Engineer: The target is the chemoreceptor glutamine deamidase CheD from an unclassified Halobacteriovorax.

Target sequence: MRRNEREYIHVRIGEIKFGKAGAILQATLGSCLGIAIIDKVKRTCGLAHCFLPQGEESSPEHQPGKYVVDAIPYLLDRLHLNERAETDFDIYLAGGGNMMAQLKQRNVDHIGKLNKAKALEVLKERNLPIRKIMDGEELASKIIIDCDSLEIKMIRINEKLEKKI

Starting minibinder: MSEEKKELAIKIAGAISIDSGGDPDEFSDKDVREYLSFVFKTDDPEEINEIYEIAISNFNEAKEELGPEELRRLFNR

Backbone model:
């Protein structure tokens, strides 16, 4: 395929986007959680940019991935994976960084931790294994899925990352 | 207001800027308030409004200080 003719798809907050041959899916993640599913058989990819673990109401139509609890079923449904063998696809979590690591108030949970915990809970209830968790730790991250090679990588980005390179 | 809350509001403004990709229009007022309610574990609208005003003010100041080049750098590296 033509690697230099790529369709770049930026997955904005609360969005869920899909790609096939030629696409690159990407998102910038702070405390938000990236949830990626790669169908190794159909060679299609999905990426959700999740904002919060859950809300009182379901995620709105224009932000189907706003809540982690809604994003995972949406991804599985749209990729037609609910009746597929788990060996046909891989699930990745990315980001969920602790943007508040320097807080003096210890009784405030950071949203990244809560988003990751909710995703683990939902996937466990569905008996779906996670291929890899690419934790943002204390940094912002950029997640990139190459829908040709089916490779996923995370690049950590923050104000202080430049001094650690 | 306490210095600890102000410091936290500044950190939240930074986190929101990164999560939105530096586009403040990606976050509605409702989204920001819901985020604050979650982080501070509060449904008190007066407490949320106090934090919201600090967070939005600091988000706007950070946006002006970073400038368009640095904002692009955070998005499309």
């Amino acid at each position: 395929m033509r690697r230099n003719e790529r369709e770049y798809i930026h997955v904005r907050i609360g969005e869920i986007k899909f790609g096939k041959a030629g696409a690159i899916l990407q998102a910038t993640l702070g405390s938000c959680l990236g949830i990626a599913i790669i169908d190794k058989v159909k060679r299609t990819c999905g990426l959700a940019h999740c904002f919060l673990p859950q809300g009182e109401e379901s995620s709105p139509e224009h932000q189907p991935g706003k809540y982690v609890v809604d994003a995972i079923p949406y991804l599985l449904d749209r990729l037609h994976l609910n009746e597929r063998a788990e060996t046909d696809f891989d699930i990745y979590l990315a980001g969920g960084g602790n943007m508040m690591a320097q807080l003096k108030q210890r009784n405030v949970d950071h949203i990244g931790k809560l988003n990751k915990a909710k995703a683990l809970e939902v996937l466990k209830e569905r008996n779906l294994p996670i291929r890899k968790i690419m934790d943002g730790e204390e940094l912002a991250s950029k997640i990139i899925i190459d829908c040709d090679s089916l490779e996923i990588k995370m690049i950590r980005i923050n104000e202080k990352l430049e001094k650690k390179i | 207001m306490s210095e600890e809350k102000k410091e936290l509001a500044i950190k939240i403004a930074g986190a929101i800027s990164i999560d939105s990709g530096g586009d403040p229009d990606e976050f509605s007022d409702k989204d920001v308030r819901e985020y604050l309610s979650f982080v501070f574990k509060t449904d008190d609208p007066e407490e949320i409004n106090e934090i919201y005003e600090i967070a939005i003010s600091n988000f706007n100041e950070a946006k002006e200080e970073l400038g368009p080049e640095e904002l692009r750098r955070l998005f499309n590296r």

Analyst: Every structure and outcome here is a computed prediction, with no binding measurements behind it.

Engineer: What does F27->V + S57->K do, in the binder's loop after helix 1 and in helix 3?

Analyst: It is predicted to be helpful and becomes the baseline. Valine keeps phenylalanine's contact with target I13, so a ring seems unnecessary there. Position 57 stays off the interface, while binder A62 gains target I165. Neither edit can be credited alone.

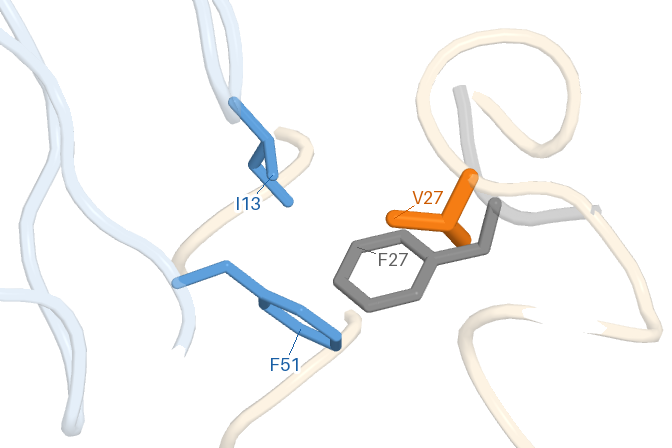
F27->V beside target I13 and F51, with the old side chain gray, the new one orange and target residues blue. Each close-up shows one of several predicted models, with close polar atoms joined by dashes; the text follows the consensus of the predictions, so the two can differ.

Engineer: And V27->R + L74->F, the latter in helix 4?

Analyst: That scores below the baseline and is dropped. V27 lay against target I13, and L74 against target N158 and L161, but the mutant has no reliable placement. A charge beside a hydrophobic residue or an oversized ring could be responsible.

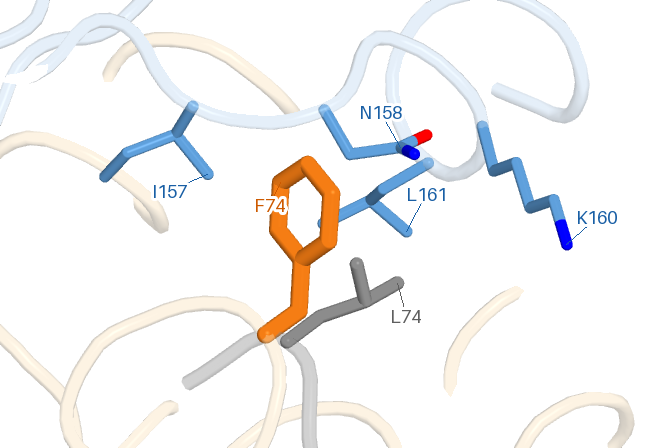
L74->F with target I157, N158, K160 and L161.

Engineer: What about D43->K, in the loop after helix 2?

Analyst: It is predicted to be harmless, and the baseline stays. Aspartate had no lasting target contact, whereas lysine forms a salt bridge with target E56. Water may compete with such a pairing, leaving little gain.

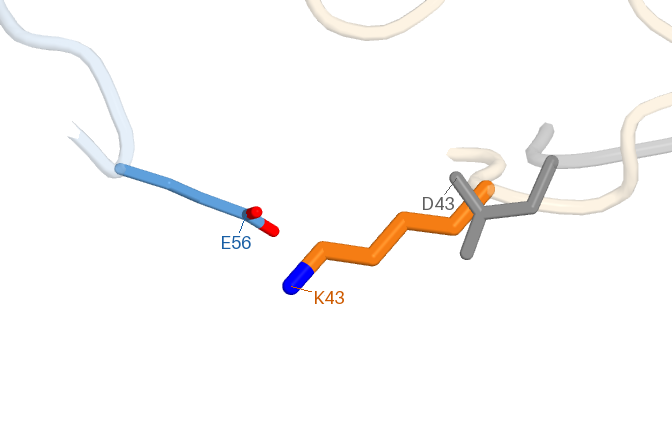
D43->K with target E56.

Engineer: How does L8->I + V39->S + A62->M fare, across helices 1, 2 and 3?

Analyst: It scores above the baseline and replaces it. Position 8 keeps target L103 and V108 while trading M100 for Q105. Position 39 exchanges packing against target I111 for a backbone-to-backbone hydrogen bond with target D109, and position 62 still meets target I165. The new bond may help, but no edit is isolated.

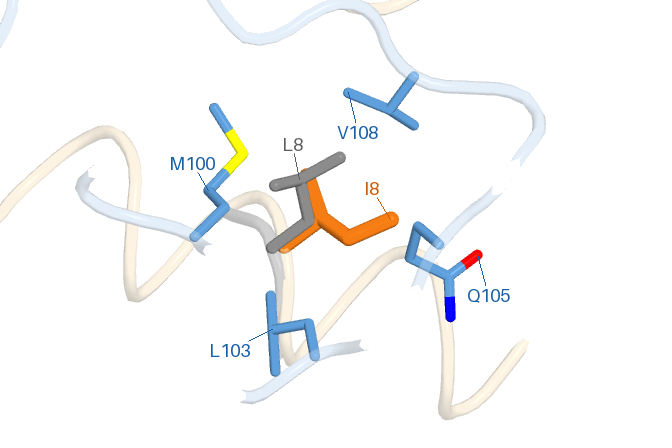
L8->I among target M100, L103, Q105 and V108.

Engineer: What happens with K11->W + A15->L in helix 1, plus E34->T in helix 2?

Analyst: The mutant scores far below the baseline and is discarded. No dependable binding arrangement emerges. K11 touched target L103 and hydrogen-bonded to target I165's backbone, and A15 sat against target M99, so larger replacements may crowd that surface. E34 had a salt bridge to target K66 and a hydrogen bond to target Y67, which short, neutral threonine is unlikely to preserve.

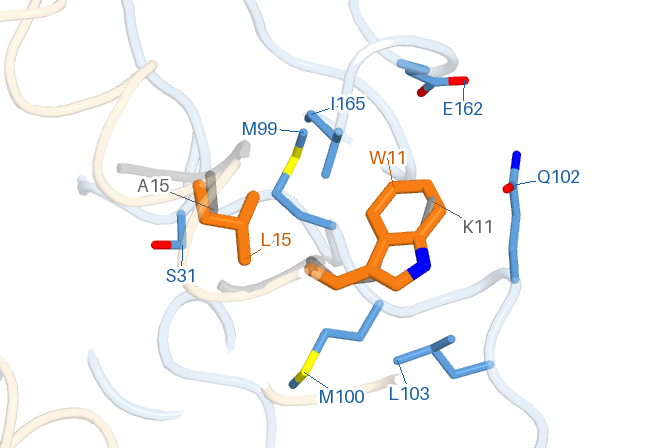
K11->W and A15->L near target residues including M99, M100, L103 and I165.

Engineer: And F38->T, in helix 2?

Analyst: It scores level with the baseline, so phenylalanine stays. The ring covered target L52, P53, Q54 and I111, while threonine reaches only L52 and I111. The ring's extra reach appears dispensable.

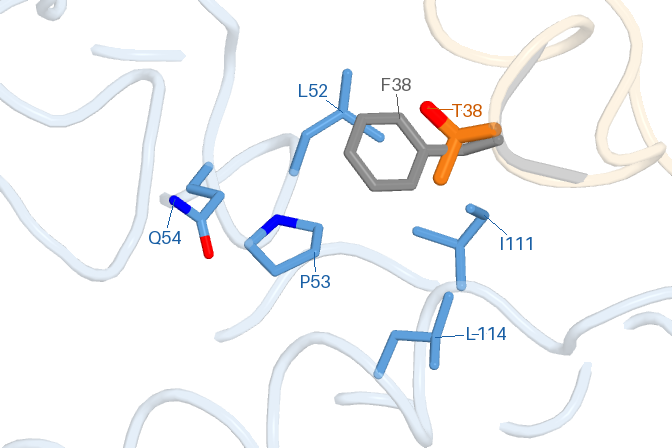
F38->T with target L52, P53, Q54, I111 and L114.

Engineer: What does I18->V do in helix 1?

Analyst: It is predicted to be harmless but isn't kept. The shorter side chain retains target G30 and A140 and loses I165, while its backbone hydrogen-bonds to target T28. Those changes may offset each other.

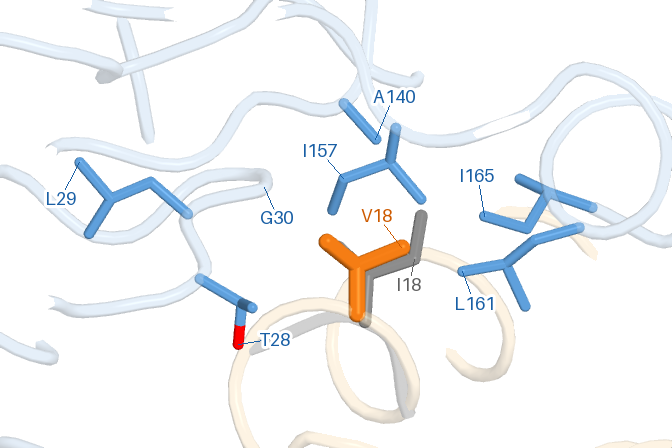
I18->V near target T28, G30, A140 and I165.

Engineer: How about I8->L + E26->A, restoring leucine in helix 1 and changing the following loop?

Analyst: The pair is predicted to be harmful, so the baseline holds. Position 8 swaps target V108 for M100. Alanine only grazes the target, losing E26's salt bridge to target R12 and hydrogen bond to target I13's backbone. That loss is the likelier cause, though the leucine may contribute.

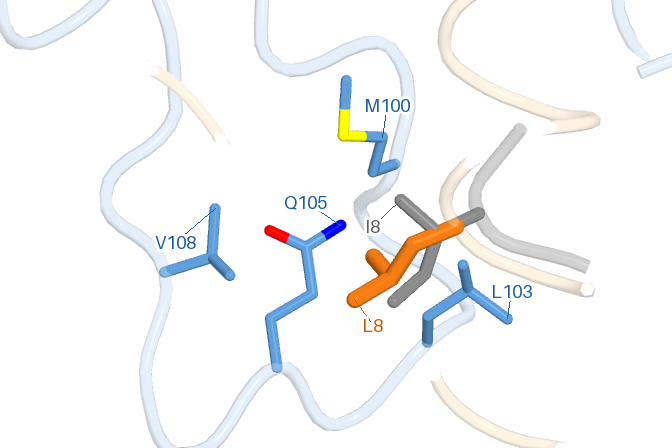
I8->L among target M100, L103, Q105 and V108.

Engineer: What comes of E4->D + F40->L + R77->I, in helix 1, helix 2 and the tail?

Analyst: The mutant scores about even and is set aside. D4 adds a hydrogen bond to target Q105, which E4 already touched. L40 only brushes target V108, where phenylalanine packed, and I77 loses arginine's faint contact with target Q26 and K142. Small gains and losses may cancel.

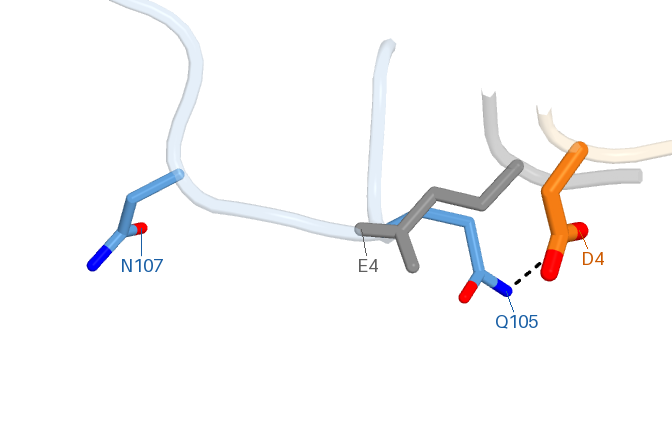
E4->D with target Q105 and N107.

Engineer: And K63->R, in helix 3?

Analyst: This edit is predicted to be helpful and joins the baseline. Neither side chain holds a target contact. A salt bridge appears between binder E70 and target K160, but it also appeared with F38->T without benefit, so the contacts don't explain the gain.

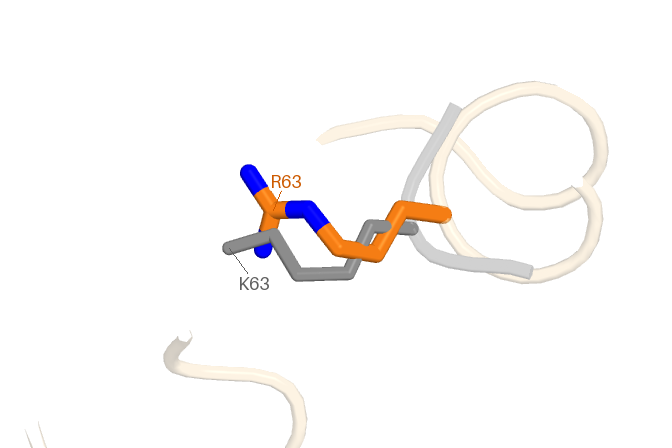
K63->R, with no target residue close enough to draw.

Engineer: What about L66->F, in the same helix?

Analyst: It is predicted to be harmless, and leucine stays. The ring rests on target L161 and K164, which leucine only skimmed, but binder K41 loses its salt bridge to target D109. Better packing here may be offset by that loss.

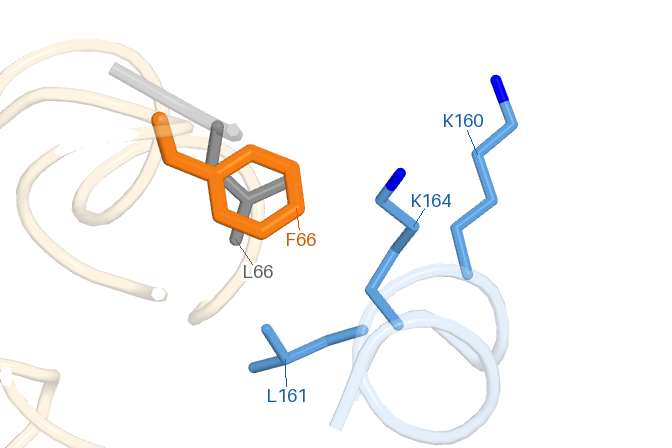
L66->F with target K160, L161 and K164.

Engineer: How does K5->L + G22->Q + L71->Y do, in helix 1, the following loop and helix 4?

Analyst: It scores below the baseline and is dropped. None of these positions holds a target contact before or after. However, binder E4, K11 and I18 lose target Q105, M100 and G30 respectively, suggesting an indirect shift of helix 1.

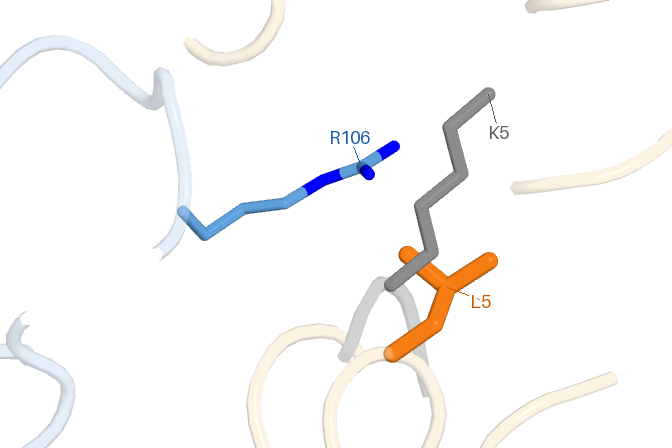
K5->L near target R106.

Engineer: What does F38->I do in helix 2?

Analyst: It scores above the baseline and is carried forward. Isoleucine gives up the ring's contacts with target P53 and Q54 and keeps L52 and I111, while binder I18 gains target L29 and M99. Threonine kept the same partners without a gain, so being both compact and hydrophobic may be what matters.

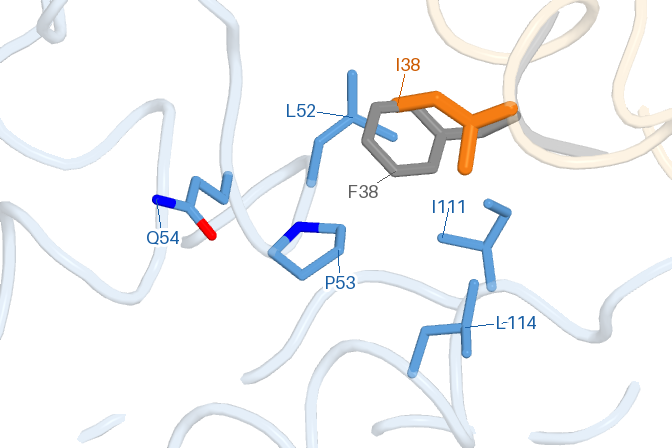
F38->I with target L52, P53, Q54, I111 and L114.

Engineer: And G22->Q alone, in the loop after helix 1?

Analyst: It is predicted to be very harmful, so glycine stays. Neither residue has a stable target contact, yet binder I18 loses its backbone hydrogen bond to target T28 and its packing against target L29 and M99. Glycine allows backbone angles that other residues disfavor, and the loop may need them to position helix 1.

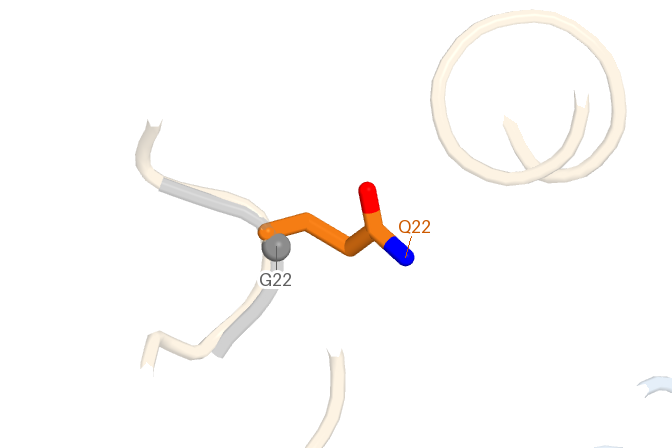
G22->Q, with no target residue close enough to draw.

Engineer: What if it is G22->Q + L71->Y, adding the helix 4 edit?

Analyst: That also scores far below the baseline and is discarded. Both positions remain off the interface, and binder I18 loses the same contacts. G22->Q alone suffices for such a drop, and tyrosine doesn't rescue it.

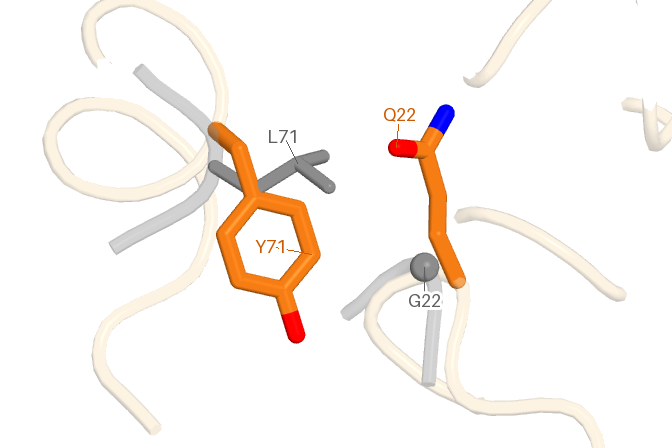
G22->Q + L71->Y, with no target residue close enough to draw.

Engineer: What about E4->I, early in helix 1?

Analyst: It scores on a par with the baseline and isn't kept. Glutamate hardly reached target Q105, while isoleucine lies against both L103 and Q105. Extra packing at this edge seems to add little.

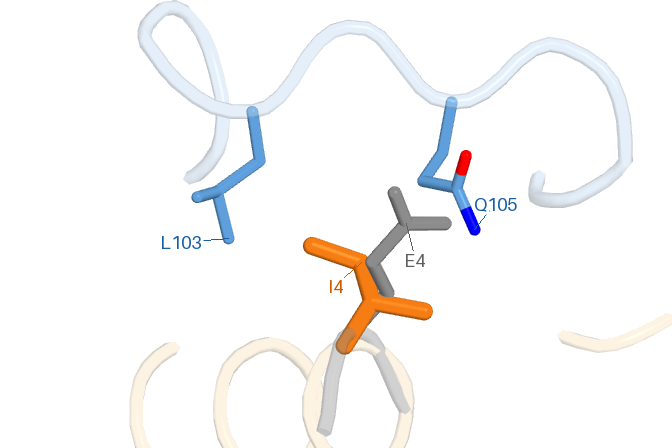
E4->I with target L103 and Q105.

Engineer: Which design is best overall?

Analyst: The one carrying L8->I + F27->V + F38->I + V39->S + S57->K + A62->M + K63->R. It scores far above the start, with a confidently predicted interface.

Final sequence: MSEEKKEIAIKIAGAISIDSGGDPDEVSDKDVREYLSISFKTDDPEEINEIYEIAIKNFNEMREELGPEELRRLFNR

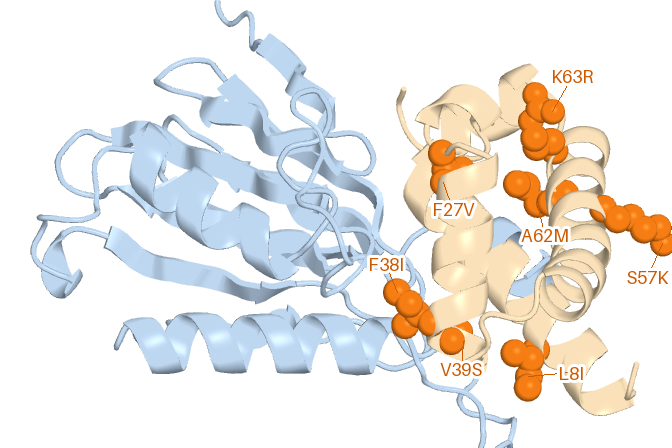
The final complex, with the target pale blue, the binder pale orange and side chains that differ from the start as orange spheres.

Engineer: What does this target want from a binder?

Analyst: The predictions favor compact hydrophobic side chains, most clearly binder I38 against target L52 and I111. Binder I8 covers target M100, L103 and V108, A15 meets target M99, I18 meets target L29 and A140, and V27 meets target F51. Binder L74 and F75 pack around target L161.

The modelled polar anchors are largely acidic. Binder D23 and E26 pair with target R12, and binder D31 and E34 with target K66. Binder D19 hydrogen-bonds to the backbone of target G30 through C32, Y35 to target S31, and S39 to the backbone of target D109. Most of these roles rest on contacts rather than isolated edits.

The predictions argue most firmly against replacing binder G22 with glutamine, although it lies off the interface. Combined edits also caution against bulk at binder positions 11, 15 and 74, arginine at 27, and removing the acids at 26 and 34. Extra contacts from positions 4, 43 and 66 bring no predicted gain.